User: The target is a pyrimidine-nucleoside phosphorylase from Burkholderiales. What site does this 64-residue minibinder occupy?

Target: MSQAAGPTHELWDSEPYSGPAARRAIALARAWTAEASRALAWESTRVVDRHGLDRFPGHRTTPIVAAIVAAAGATMPHFSLRSGAGTWSSADSMATLTGVELDRATAAIITSREGMCVARADAAGVATNVPWSPTADDASLVASALSRRVAAGVGSLLVNVTVGRGTGVPDDERFHRLQALLRAVGAAVGVQVRVARSAGTQPVGLGIGPAPEAMDVLAVLRGAAAAPVDLRMHALAEAGLLLEMCGASRPGHGELDAWRLLDSGAAWGRFQALCEAQGGMREPTLAPIAETITAEHAGHVRSLDGAHVQRVAVLAGAAQGAGAGVVLHARIGERVHRGQPLFTVHAASRQCLTAVTDDLRRAPLISVDDVSTATLAEPQDMH

Starting binder: MREYVDIEELERDLEYYRKMLRRAKKHLSEKQYQRLLQLIKRFFRDEYGVEVSDGDNLDYRFLN

Predicted structure:
């Protein structure tokens, strides 16, 4: 005797951002959490993580944030899903530096001792049955992100969403939908969620690909003069928010605390100790076949398309873990001289380099305005 | 706020952040530098009850 006794199921979704998508996301998150191994548990009450929802190229923030928050005495057990075609994760970049295949017991020991890990989710039993797809709907993306954090024992999660033309989140409508789902699922599964928005105007950092991005991480942690300032500032802001969210920093003091931990070398020391604990520390190796593209004329960098640089890195072999990818030498708005390096492609093979060259022939990856007052005399003289 | 301020501790912190600002000035945009300065000003207000000046000299006066 089936009685639709009214709105019993609807009472679960009485919060402001509730609805069918939120109910489905919550149900998925709970189901996928139940399929994982028993959740990791920590003696620390300050267990944090961060997530980049949109998979925008570069932006290898996670290992830097983890080192900072671990140096502050917080705990950051970070587990990356294995990447689909044309993408790579924090664990893929870490794999260029150390071992990332940690079983559950090993991940627990290392994280308890070092305050962090960066490892593969399936190896640790954190997400063995959770599907991932680059075309997954919003509810599935949110459920995957949150169920993984429940399984890892994370109490506070910062989610960065990169918004802009040419990103996976092209407009405010999708951003607000994702934010609403993230809040609803977080509340339902007991994870404190904060959502950060960042501009998708160009890649953050200089490296695109597992090894070039690991080089960015090392440069920032070591305090190298050439370290990408935008990546450092992103990592400091995110770490600061996480420290305040978990109570390791006073409200309003988290970002300056993060600055001190990075500037003093404490975060670098924590990162080295982690890499030793995960199997020993290596230097990342770039693919040996390299070509540097230079500016054809003086001017200002007008464009640097994130989707295009991602495609070039994939064509170079970055998704196969061969040290392939792109290293950027110029940023939007920067003045460059004729012959000045714009970017270097590191290709896994000559076949990969040929594919890159063919792609670049169709359109330049970085465009430079050809506008000097000396070269813009009269229109008939410019041809 | 403490009944007493340890002047040696205050001066040590001031010198630490003066050095940080001078290093950062070489690499940060003006907007990023001003953000760092605002974080430092908040630190001194909350920890010592002092207001520090704009710029990397961090001249200060006690608040009441």
């Amino acid at each position: 005797m089936s009685q639709a006794a009214g709105p019993t199921h609807e009472l679960w979704d009485s919060e402001p951002y509730s609805g069918p998508a939120a109910r489905r996301a919550i149900a998925l998150a709970r189901a996928w959490t139940a399929e994982a191994s028993r959740a990791l548990a920590w003696e620390s009450t300050r267990v944090v993580d961060r997530h980049g929802l949109d998979r925008f190229p570069g932006h290898r923030t996670t290992p830097i944030v983890a080192a900072i928050v671990a140096a502050a005495g917080a705990t950051m057990p970070h587990f990356s899903l294995r990447s689909g075609a044309g993408t790579w994760s924090s664990a893929d970049s870490m794999a260029t530096l150390t071992g990332v295949e940690l079983d559950r017991a090993t991940a627990a020991i290392i994280t308890s001792r070092e305050g962090m890990c960066v490892a593969r989710a399936d190896a640790a039993g954190v997400a063995t049955n959770v599907p991932w797809s680059p075309t997954a709907d919003d509810a599935s993306l949110v459920a995957s992100a949150l169920s993984r954090r429940v399984a890892a024992g994370v109490g506070s999660l910062l989610v960065n969403v990169t918004v802009g033309r040419g990103t996976g989140v092209p407009d405010d409508e999708r951003f607000h939908r994702l934010q609403a789902l993230l809040r609803a699922v977080g509340a339902a599964v007991g994870v404190q969620v904060r959502v950060a928005r960042s501009a998708g105007t160009q890649p953050v950092g200089l490296g695109i690909g597992p090894a070039p991005e690991a080089m960015d991480v090392l440069a920032v942690l070591r305090g190298a003069a050439a370290a990408p300032v935008d990546l450092r500032m992103h990592a400091l802001a995110e770490a600061g928010l996480l420290l305040e969210m978990c109570g390791a920093s006073r409200p309003g003091h988290g970002e300056l605390d993060a600055w001190r931990l990075l500037d003093s070398g404490a975060a670098w020391g924590r990162f080295q100790a982690l890499c030793e604990a995960q199997g020993g520390m290596r230097e990342p190796t770039l693919a040996p076949i390299a070509e540097t593209i230079t500016a054809e004329h003086a001017g200002h960098v007008r464009s640097l398309d994130g989707a295009h640089v991602q495609r070039v890195a994939v064509l170079a072999g970055a998704a196969q873990g061969a040290g392939a990818g792109v290293v950027l030498h110029a940023r939007i708005g920067e003045r460059v001289h004729r012959g000045q390096p714009l970017f270097t492609v590191h290709a896994a093979s000559r076949q990969c380099l040929t594919a890159v060259t063919d792609d670049l022939r169709r359109a330049p990856l970085i465009s430079v305005d050809d506008v000097s007052t000396a070269t813009l005399a009269e229109p008939q003289d410019m041809h | 706020m403490r009944e007493y301020v340890d002047i040696e501790e205050l001066e040590r912190d001031l010198e630490y952040y003066r050095k940080m600002l001078r290093r950062a000035k070489k690499h940060l945009s003006e907007k990023q530098y001003q953000r760092l300065l605002q974080l430092i000003k908040r630190f001194f207000r909350d920890e010592y009850g002092v207001e520090v000046s704009d710029g990397d000299n961090l001249d200060y006066r006690f608040l009441n």

Advisor: All structures and binding effects here are computed, and none is measured. The site centres on a target helix where hydrophobic L256 and W259 lie among charged E255, R260 and D263, beside a loop carrying R250 and H253. The binder's first two helices cover this surface. Each mutant is compared with the baseline, the best design so far.

User: What does L28F do, in the loop between those helices?

Advisor: L28F gives a predicted loss. Leucine rests against target W259, whereas phenylalanine lies against target R232. Some packing appears elsewhere, but binder Y16 loses its hydrogen bond to target D263. The larger ring may fit poorly beside the tryptophan.

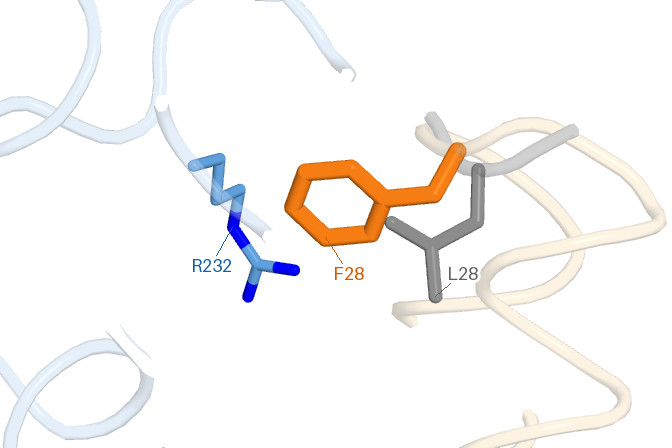
L28F near target R232, with the old side chain gray, the new one orange and target residues blue. The close-ups each come from a single predicted structure, whose polar contacts are dashed; some don't hold up in repeat predictions, and the text doesn't count them.

User: And E47R, in helix 2?

Advisor: Predicted binding is essentially unchanged by E47R, so the baseline stays. The salt bridge to target R250 disappears and arginine finds no stable partner, which suggests that this bridge contributes little.

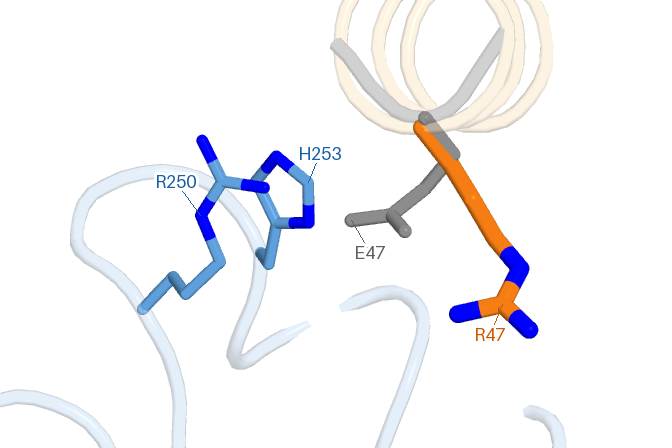
E47R with target R250 and H253.

User: What about L36D, in the same helix?

Advisor: L36D brings a large predicted loss. Leucine contacts target W259, but the mutant cannot be placed reliably, so its contacts are unknown. Burying a charge against that ring is probably costly.

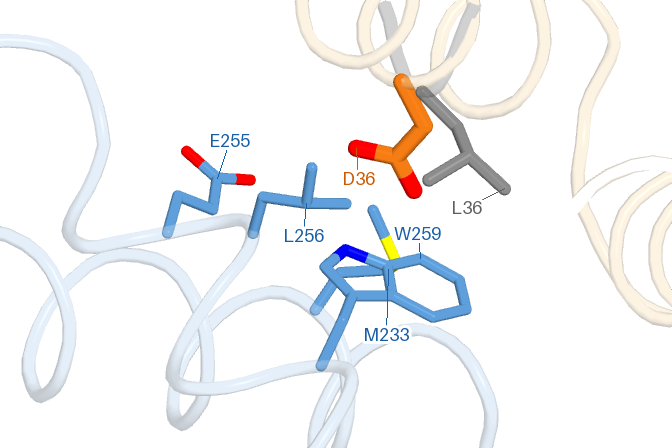
L36D laid onto the earlier pose, with target M233, E255, L256 and W259.

User: How does D46E fare, further along helix 2?

Advisor: D46E is predicted to be harmful. Both side chains touch and hydrogen-bond to target H253, and the longer glutamate adds a salt bridge to target R250. The contacts do not explain the loss.

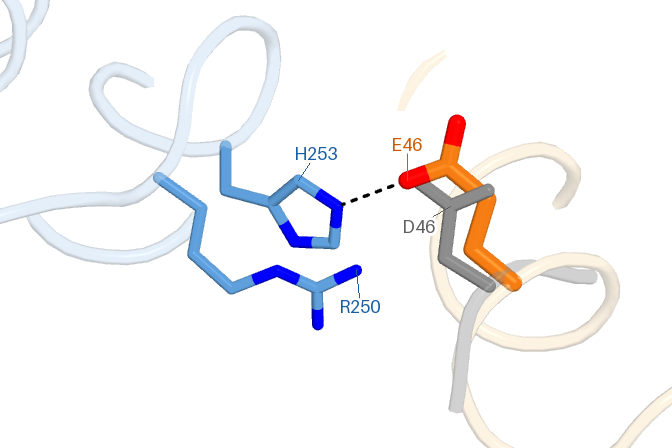
D46E beside target R250 and H253.

User: What happens with H27R, in helix 1?

Advisor: The modelled interface improves, and H27R enters the baseline. Histidine only grazes target V229. Arginine lies against it and hydrogen-bonds to the target backbone at A225 and A227. Its reach and hydrogen-bond donors seem to suit this loop, outweighing the lost bond between binder Y16 and target D263.

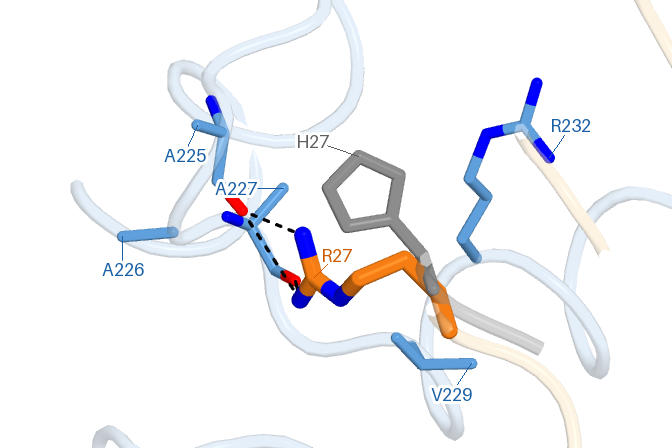
H27R with target A225, A227 and V229.

User: And Y17E, earlier in that helix?

Advisor: Y17E sharply reduces predicted binding. Tyrosine packs against target L256 and hydrogen-bonds to target R260. Glutamate forms a salt bridge with that arginine but gives up the leucine. Although binder Y16 and F43 gain contacts, these apparently cannot replace the ring's packing.

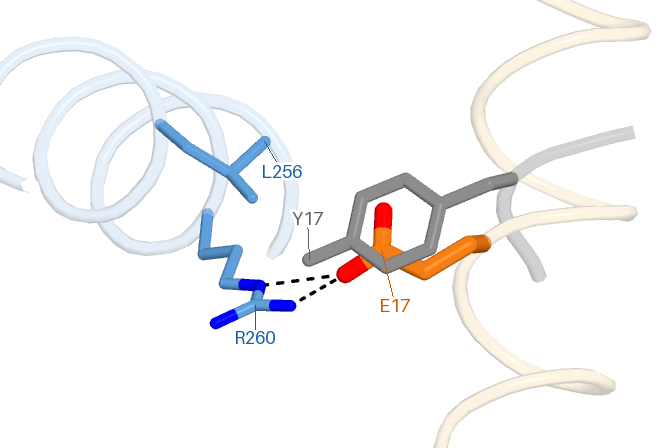
Y17E next to target L256 and R260.

User: What does R35H do, in helix 2?

Advisor: R35H yields a predicted gain, making the baseline H27R+R35H. Arginine's salt bridge to target E255 gives way to a hydrogen bond and packing with the same residue, while binder R27 loses its bond to target A225. The compact ring may fit more snugly than a long, flexible chain.

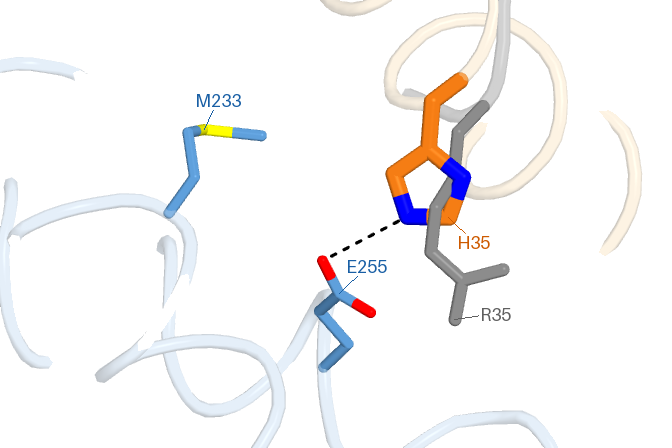
R35H with target M233 and E255.

User: How about F43G, two turns along?

Advisor: With F43G the modelled interface deteriorates badly. Phenylalanine covers target L256, whereas glycine merely brushes target H253. New contacts from binder Y16 and M20 to target D263 do not compensate. Glycine probably leaves a hydrophobic gap and may loosen the helix.

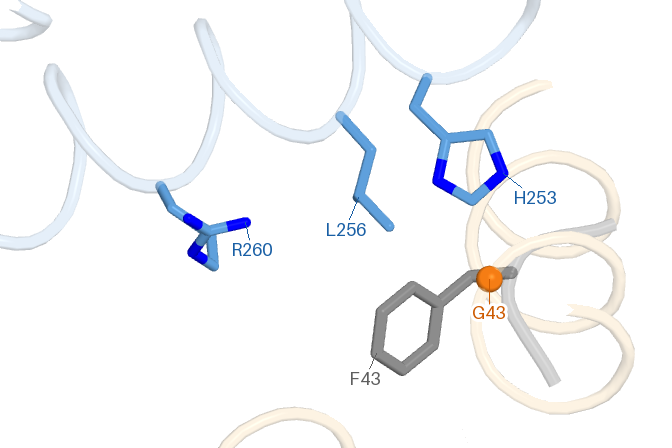
F43G among target H253, L256 and R260.

User: Back in the loop, what about L28E?

Advisor: A large predicted loss follows from L28E. Packing against target W259 is exchanged for a salt bridge to target R232, and binder M20 gains contact with target D263. Both replacements at this position abandon the tryptophan, suggesting that leucine's fit there matters.

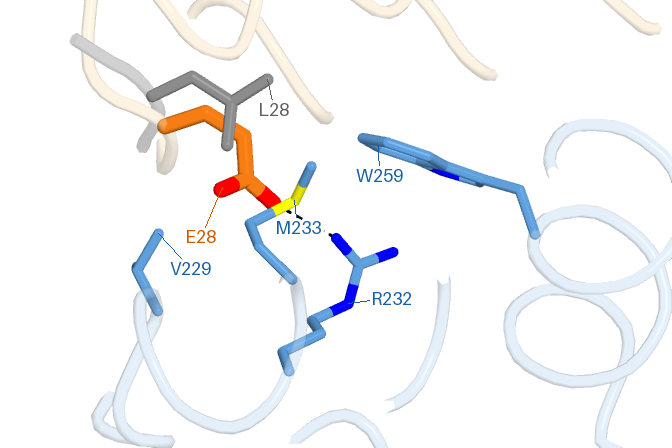
L28E with target V229, R232, M233 and W259.

User: What comes of H35N, in helix 2?

Advisor: Predicted binding is reduced by H35N. Histidine's hydrogen bond and packing with target E255 vanish, asparagine makes no lasting contact, and binder Q32 leaves target M233. Asparagine can form hydrogen bonds too, but may be too small here.

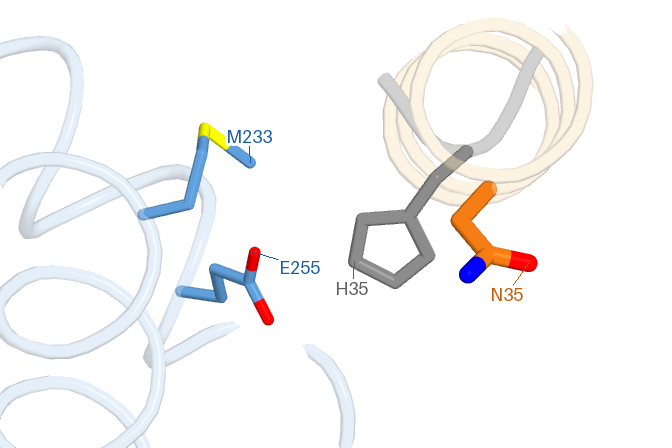
H35N near target M233 and E255.

User: And V50I, in the first strand?

Advisor: V50I is predicted to be harmless, with no clear benefit, so the baseline keeps valine. Neither side chain engages the target steadily, which probably explains why an extra carbon matters little.

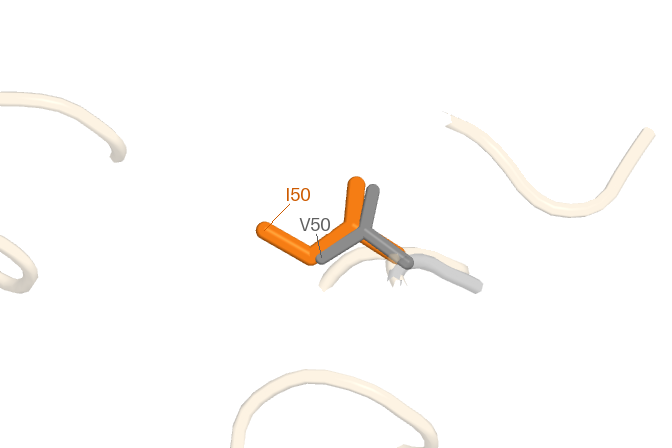
V50I, with no target residue close enough to draw.

User: What does L39G do, in helix 2?

Advisor: L39G is predicted to be very harmful. Leucine sits against target E255 and L256, and glycine scarcely reaches the latter. Binder Q32 and H35 also lose packing, though binder R27 and R42 gain contacts. The leucine probably both fills space and steadies its neighbours.

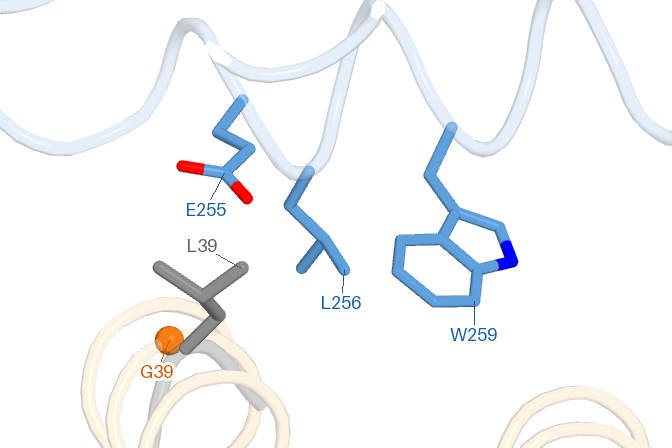
L39G with target E255, L256 and W259.

User: How does A24H fare, in helix 1?

Advisor: A24H improves predicted binding and joins the baseline. Alanine has no stable target contact. Histidine reaches target W259 and D263, hydrogen-bonding to the aspartate, which binder M20 now also touches. A polar ring plausibly suits this spot because it can serve both an aromatic and an acidic neighbour.

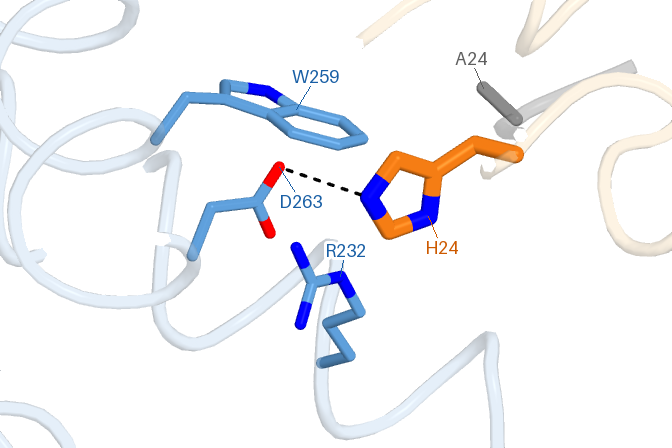
A24H beside target R232, W259 and D263.

User: Which design is best overall?

Advisor: H27R+R35H+A24H, with a large predicted gain over the start. In its model, binder R27 again bonds to both target A225 and A227.

Final binder: MREYVDIEELERDLEYYRKMLRRHKKRLSEKQYQHLLQLIKRFFRDEYGVEVSDGDNLDYRFLN

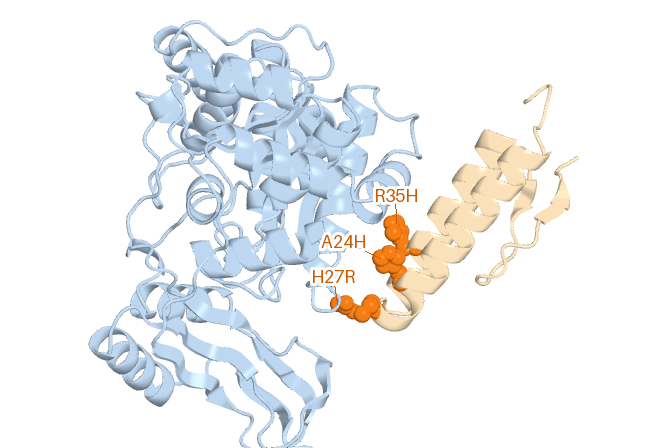
The final complex, with the target pale blue, the binder pale orange and changed side chains as orange spheres.

User: What does this target want from a binder?

Advisor: The predictions favor hydrophobic cover over target L256 and W259, supplied by aromatic Y17 and F43 and aliphatic L36 and L39 on the binder. Leucine is also preferred at binder position 28, although it is not among the final model's contacts.

Around that core, they favor polar side chains that both pack and hydrogen-bond: binder H24 at target W259 and D263, binder R27 at the target's A225–A227 loop, and binder H35 at target E255. Binder position 46 does better with aspartate than glutamate, while 47 and 50 tolerate the changes tried.

They disfavor replacing the core's side chains with glycine or acids, even where a new salt bridge forms.